# Side-chain swaps in a minibinder against a bacterial PepSY domain protein

A methionine, set in a helix among small alanines and charged side chains, marked the site on this target, a bacterial PepSY domain-containing protein. Every structure and binding outcome described here came from computation, with nothing measured.

Target sequence: MKLFPFALLLAFATTAAFAGPACHVPKDKWMKEADFKAMIEAQGYKIKTFKVSKGECYEIYGTDKEGKKVEIYFDPATGAPIQQH

Starting minibinder, 90 residues: MRYKVVAMKVEKEKQYYLLVQLKENGKQYNLLIRVPEELEEKFRKAKREVKRIIRESKSAEEAAKRIKELMEEYKKENPDISVLFVEINQ

The binder laid a four-stranded sheet across the site. Its V6 and M8 (strand 1) met target A42, its L19 (strand 2) and L32 (strand 3) covered target M39, and its R34 formed a salt bridge with target D35. On strand 4, binder L84, V86 and I88 reached target loop residues M31, T78 and A80, respectively.

At each step a script made swaps in the baseline, meaning the best binder so far.

## Step 1: V6L, V10I and L32M

Together, V6L, V10I and L32M brought a large predicted loss. Binder V6 had rested on target A42, V10 had grazed target A38, and L32 had lain against target D35 and M39. All stayed hydrophobic, so shape may have been the trouble, but the variant could not be placed reliably on the target.

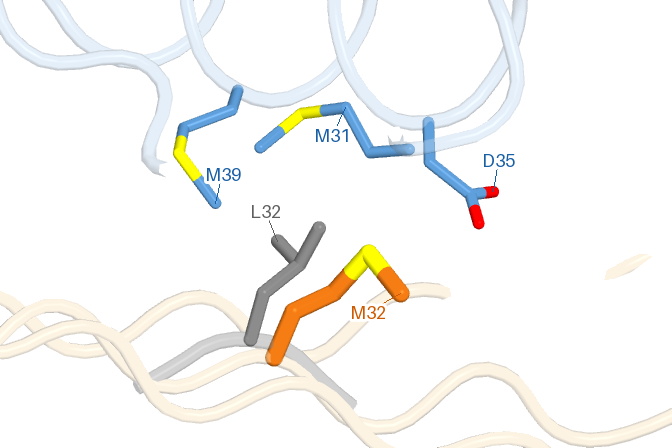
Binder swap L32M, with the old side chain gray, the new one orange, and target M31, D35 and M39 blue. In every panel, a dashed line is a polar contact in that particular model; some don't hold up in repeat predictions, and the text doesn't count them.

## Step 2: A7P, V10R and Q15K

With A7P, V10R and Q15K, the design was more likely to bind, by the model, and became the baseline. The long arginine lay along target K37 and A38 and formed a salt bridge with target E41, which plausibly explained the gain. Binder P7 and K15 made no lasting contact. Nearby, binder M8 picked up target A38, while binder Y17 lost its hydrogen bond to target D35.

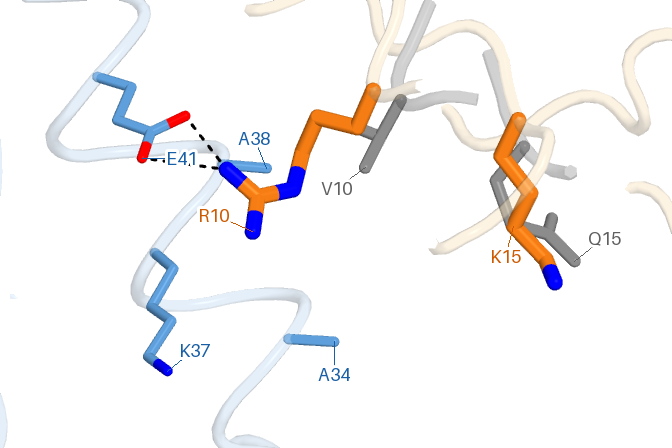
Binder swaps V10R and Q15K, with target A34, K37, A38 and E41.

## Step 3: R34Y

R34Y alone made the modelled interaction much weaker. The arginine had paired with target D35, and the tyrosine variant found no convincing placement. A neutral ring cannot replace a salt bridge, so the positive charge probably mattered here.

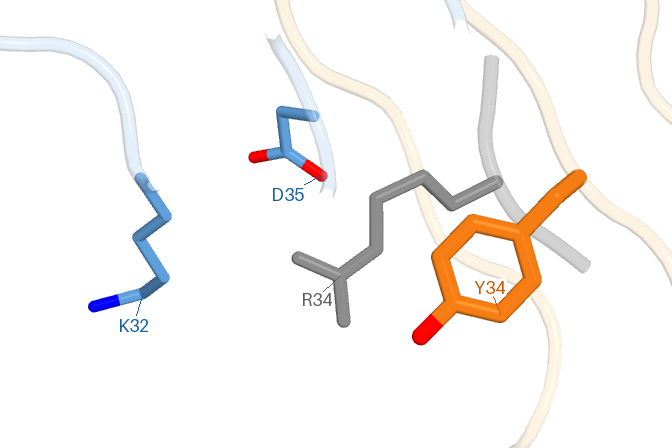
Binder swap R34Y beside target K32 and D35.

## Step 4: R10S, L84V and F85M

The combination of R10S, L84V and F85M was inferior by the score. The binder sat differently, with S10 only brushing target A38 and A42 and the bridge to target E41 gone. Binder V84 lost the leucine's hold on target M31, and a new backbone hydrogen bond between binder M85 and target K29 apparently did not compensate.

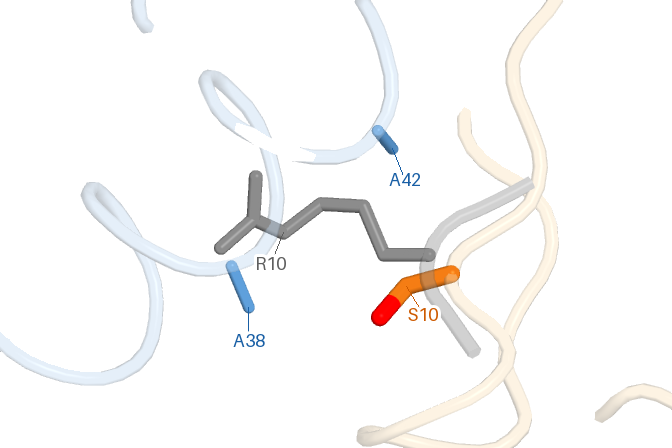
R10S near target A38 and A42, with the old binder laid onto the new pose.

## Step 5: M8F, R10H and I88V

M8F, R10H and I88V were predicted to diminish binding sharply. Rings replaced the flexible binder side chains that had met target A38 and E41, and the residue on target A80 was shortened. No dependable arrangement emerged to show which change mattered most.

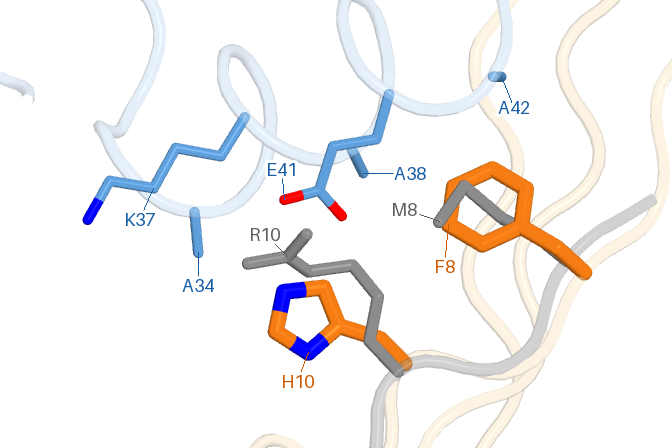
M8F and R10H laid onto the earlier pose, with target A34, K37, A38, E41 and A42.

## Step 6: R10V

The reversion R10V produced a large predicted loss. Valine only skimmed target A38 and could not pair with target E41, although binder Y17 regained its hydrogen bond to target D35. Because binder P7 and K15 remained, this step isolated the arginine's value to the baseline.

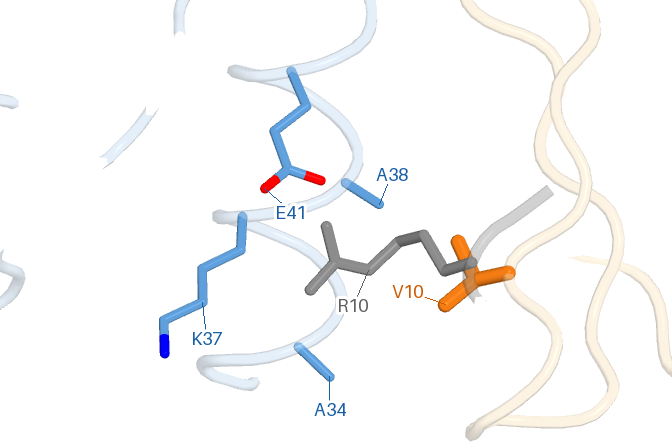
Binder swap R10V facing target A34, K37, A38 and E41.

## Step 7: L32K, V86M and I88M

After L32K, V86M and I88M, the design was far less likely to bind, by the model. The old side chains had touched target D35, T78 and A80, respectively, and the variant had no trustworthy placement. Lysine might seem a natural partner for that aspartate, but any benefit was invisible in this combination.

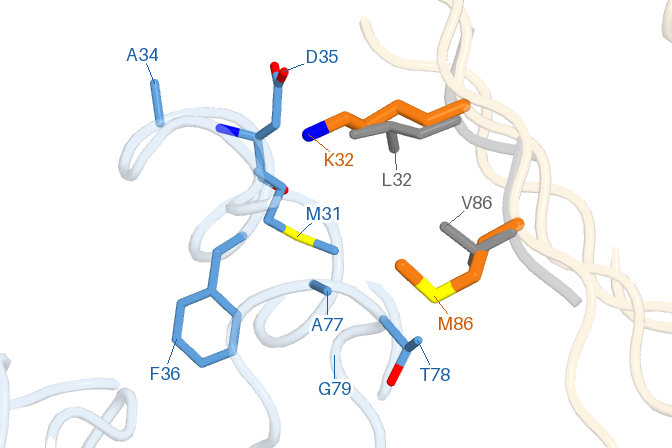
L32K and V86M laid onto the earlier pose, with target residues including M31, D35 and T78.

## Step 8: I88V

On its own, I88V weakened the modelled interaction. Isoleucine had rested on target A80, whereas valine, one carbon smaller, met target T78. The longer branch seemed to fit this loop better.

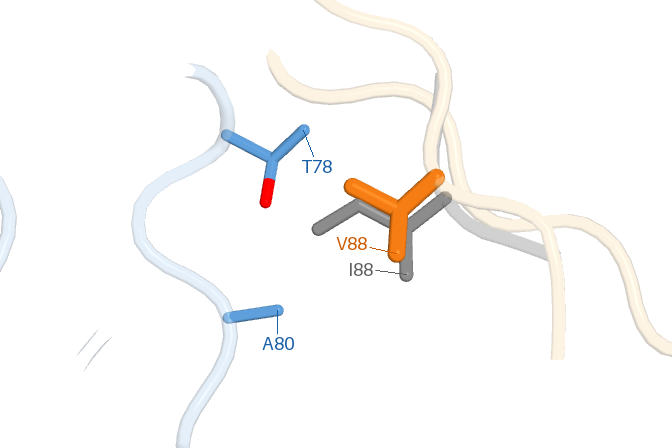
Binder swap I88V with target T78 and A80.

## Step 9: M8N

M8N was far inferior by the score. Methionine had spanned target A38, E41 and A42, while the short, polar asparagine held no stable contact. Binder V6, R10 and E13 also lost packing against the helix alanines, although binder N30 and L84 gained target M39. The methionine probably helped seat this whole edge of the sheet.

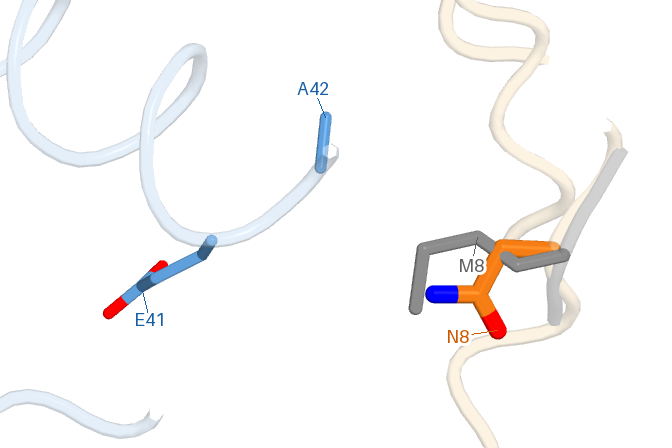
M8N near target E41 and A42, with the old binder laid onto the new pose.

## Step 10: R10F, R34E and L84Y

A large predicted loss followed R10F, R34E and L84Y. The swaps removed the arginines paired with target E41 and D35 and enlarged the residue on target M31. Repulsion between binder E34 and target D35 was a plausible contributor, though there was no reliable complex to inspect.

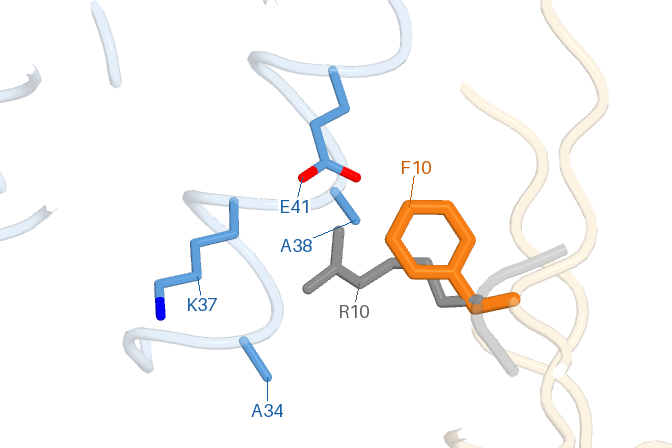
R10F laid onto the earlier pose, with target A34, K37, A38 and E41.

## Step 11: F85E

F85E was predicted to boost binding greatly, and it joined the baseline. Neither side chain at this strand 4 position made a persistent target contact. Elsewhere, binder L19 gained target Q43, and binder N30 and L32 closed onto target M39. The effect therefore looked indirect, perhaps through how the sheet settled, but the contacts did not reveal the cause.

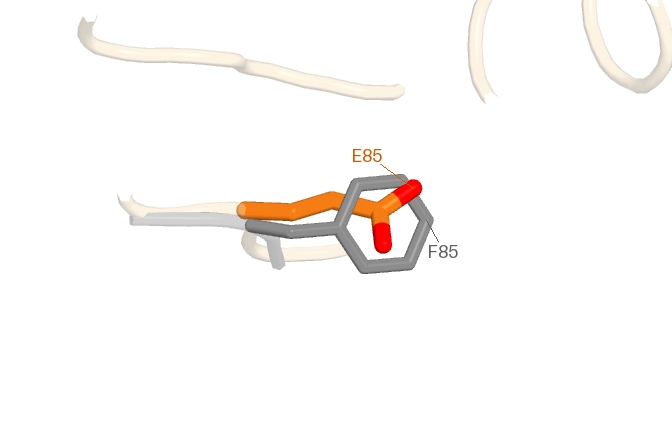
Binder swap F85E, with no target residue near enough to be drawn.

## Step 12: M8I, L84H and I88S

The modelled interaction became much weaker with M8I, L84H and I88S, and the binder's position was left uncertain. Polar residues replaced those on target M31 and A80, while a branched one replaced the methionine on the target helix. Lost hydrophobic packing was a reasonable guess.

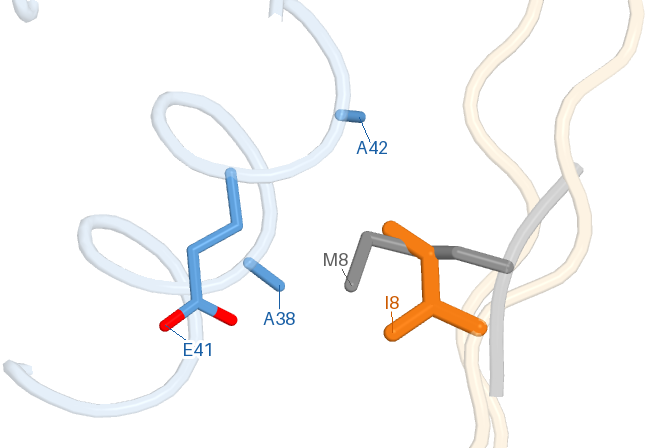
Binder swap M8I against target A38, E41 and A42.

## Step 13: M8I, R10Y and L19R

M8I, R10Y and L19R left the design less likely to bind, by the model. All three positions left their helix partners as the binder docked differently. Binder I8 met target A77 and T78, Y10 hydrogen-bonded to target D75, and R19 to the backbone of target K29 and A77. These bonds apparently counted for less than the original fit.

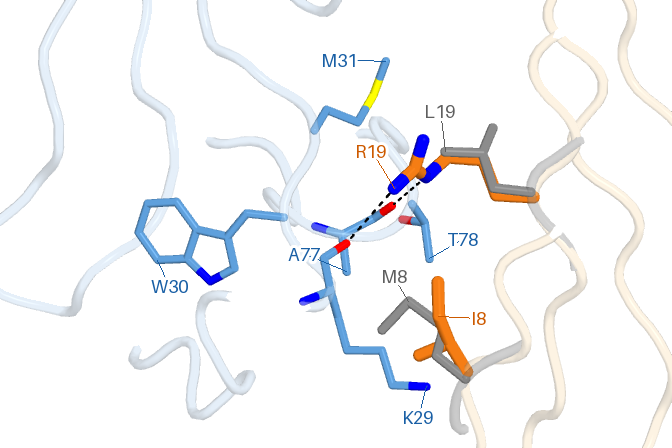
L19R and M8I with target K29, W30, M31, A77 and T78, the old binder laid onto the new pose.

## Step 14: M8Q, L19V and V86A

M8Q, L19V and V86A gave a predicted loss. Glutamine stayed on target A38 and hydrogen-bonded to its backbone, but binder positions 19, 86 and 32 all lost target M39. The smaller side chains may have left that methionine poorly covered.

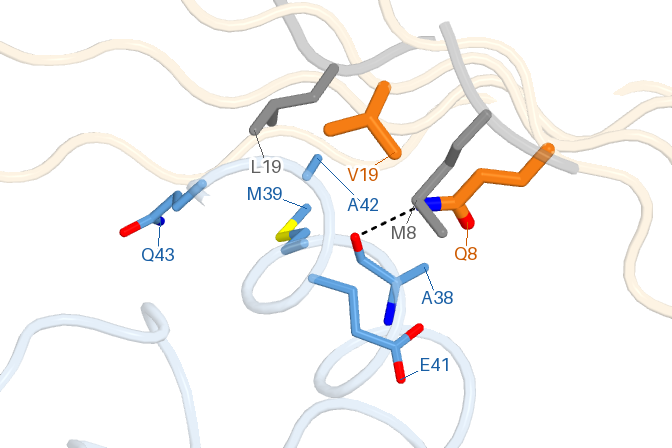
Binder swaps M8Q and L19V, with target A38, M39, E41, A42 and Q43.

## Step 15: L32V, L84K and I88W

By the score, the variant with L32V, L84K and I88W was far inferior. The binder shifted, with tryptophan spreading over a patch that included target M31, M39 and T78. Binder K84 traded target M31 for a salt bridge to target D35, and binder V32 lost target A38 and M39. Binder R10 and R34 also drew near target K37 and K32, respectively, so repulsion may have added to the cost.

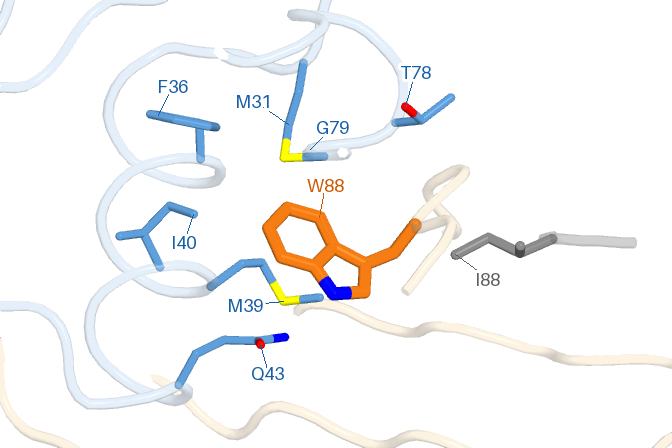
I88W among target residues including M31, M39, I40 and T78, with the old binder laid onto the new pose.

## Step 16: R10H, N30I and I88K

R10H, N30I and I88K were predicted to diminish binding severely. The replaced residues had bridged to target E41 and touched target M39 and A80. No credible complex formed in the model, though a mostly neutral histidine and a charge beside the target alanine were both suspects.

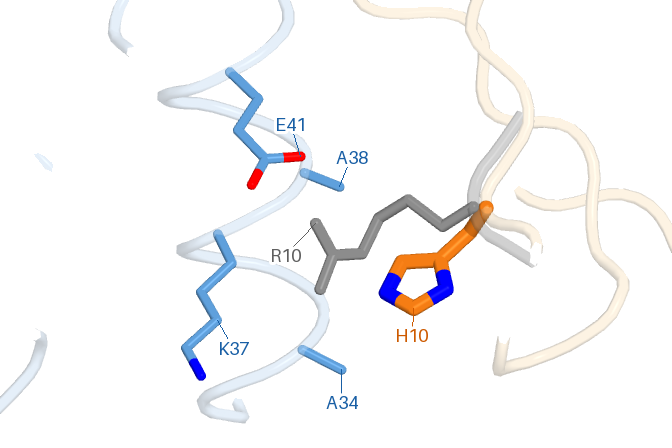
R10H laid onto the earlier pose, with target A34, K37, A38 and E41.

## Step 17: R10I, N30M and L32M

With R10I, N30M and L32M, the modelled interaction grew far weaker. Isoleucine could not keep the bridge to target E41, and both methionines replaced residues already fitted against target M39. The binder had no settled placement, and these effects could not be separated.

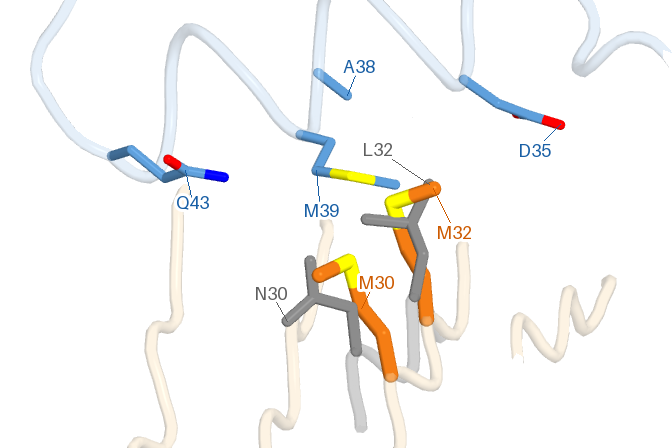
Binder swaps L32M and N30M, with target D35, A38, M39 and Q43.

## Step 18: R10M, E13L and E87R

R10M, E13L and E87R left predicted binding essentially unchanged, and the baseline stood. In a different docking, binder M10 lay on target A38 and M39, L13 met target D35 in place of A34, and R87 lost the glutamate's faint touch on target T78. Hydrophobic packing may have offset the missing salt bridge.

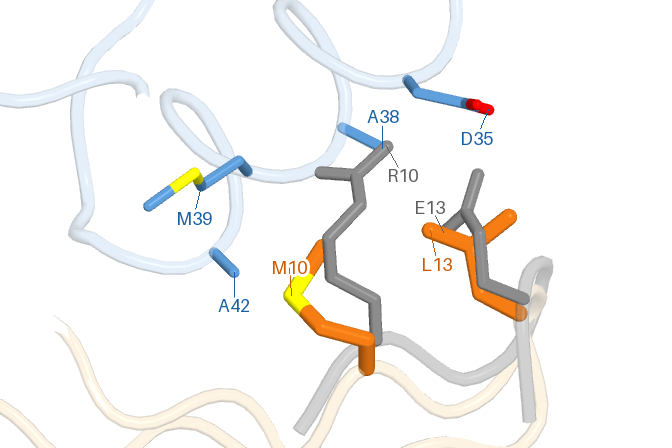
R10M and E13L with target D35, A38, M39 and A42, the old binder laid onto the new pose.

## The resulting design: A7P, V10R, Q15K and F85E

The best design came from step 11. It was far more likely to bind than the start, by the model, and its interface was predicted with confidence.

Final sequence: MRYKVVPMKREKEKKYYLLVQLKENGKQYNLLIRVPEELEEKFRKAKREVKRIIRESKSAEEAAKRIKELMEEYKKENPDISVLEVEINQ

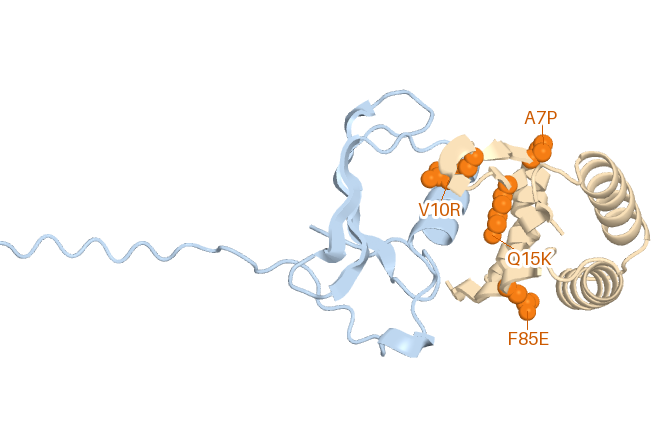
The whole final complex, with the target pale blue, the binder pale orange, and side chains that differ from the start as orange spheres.

## What this target wanted

The predictions favored a largely hydrophobic sheet over target A38, M39 and A42, with arginines reaching the helix's acids: binder R10 to target E41, and binder R34 to target D35. Single swaps supported both arginines, although a design with M10 held level in another docking.

Single swaps also supported a flexible, nonpolar methionine at binder position 8 and isoleucine over valine at 88. Binder L19, N30, L32 and V86 surrounded target M39, and binder L84 covered target M31, but these were changed only in combinations. Away from direct contact, glutamate was strongly preferred to phenylalanine at binder position 85.

The predictions argued against trimming the hydrophobic contacts or making them polar, and against putting rings in place of the arginines. New hydrogen bonds or a broad tryptophan contact brought no net predicted gain in designs that gave up the existing fit around target M39.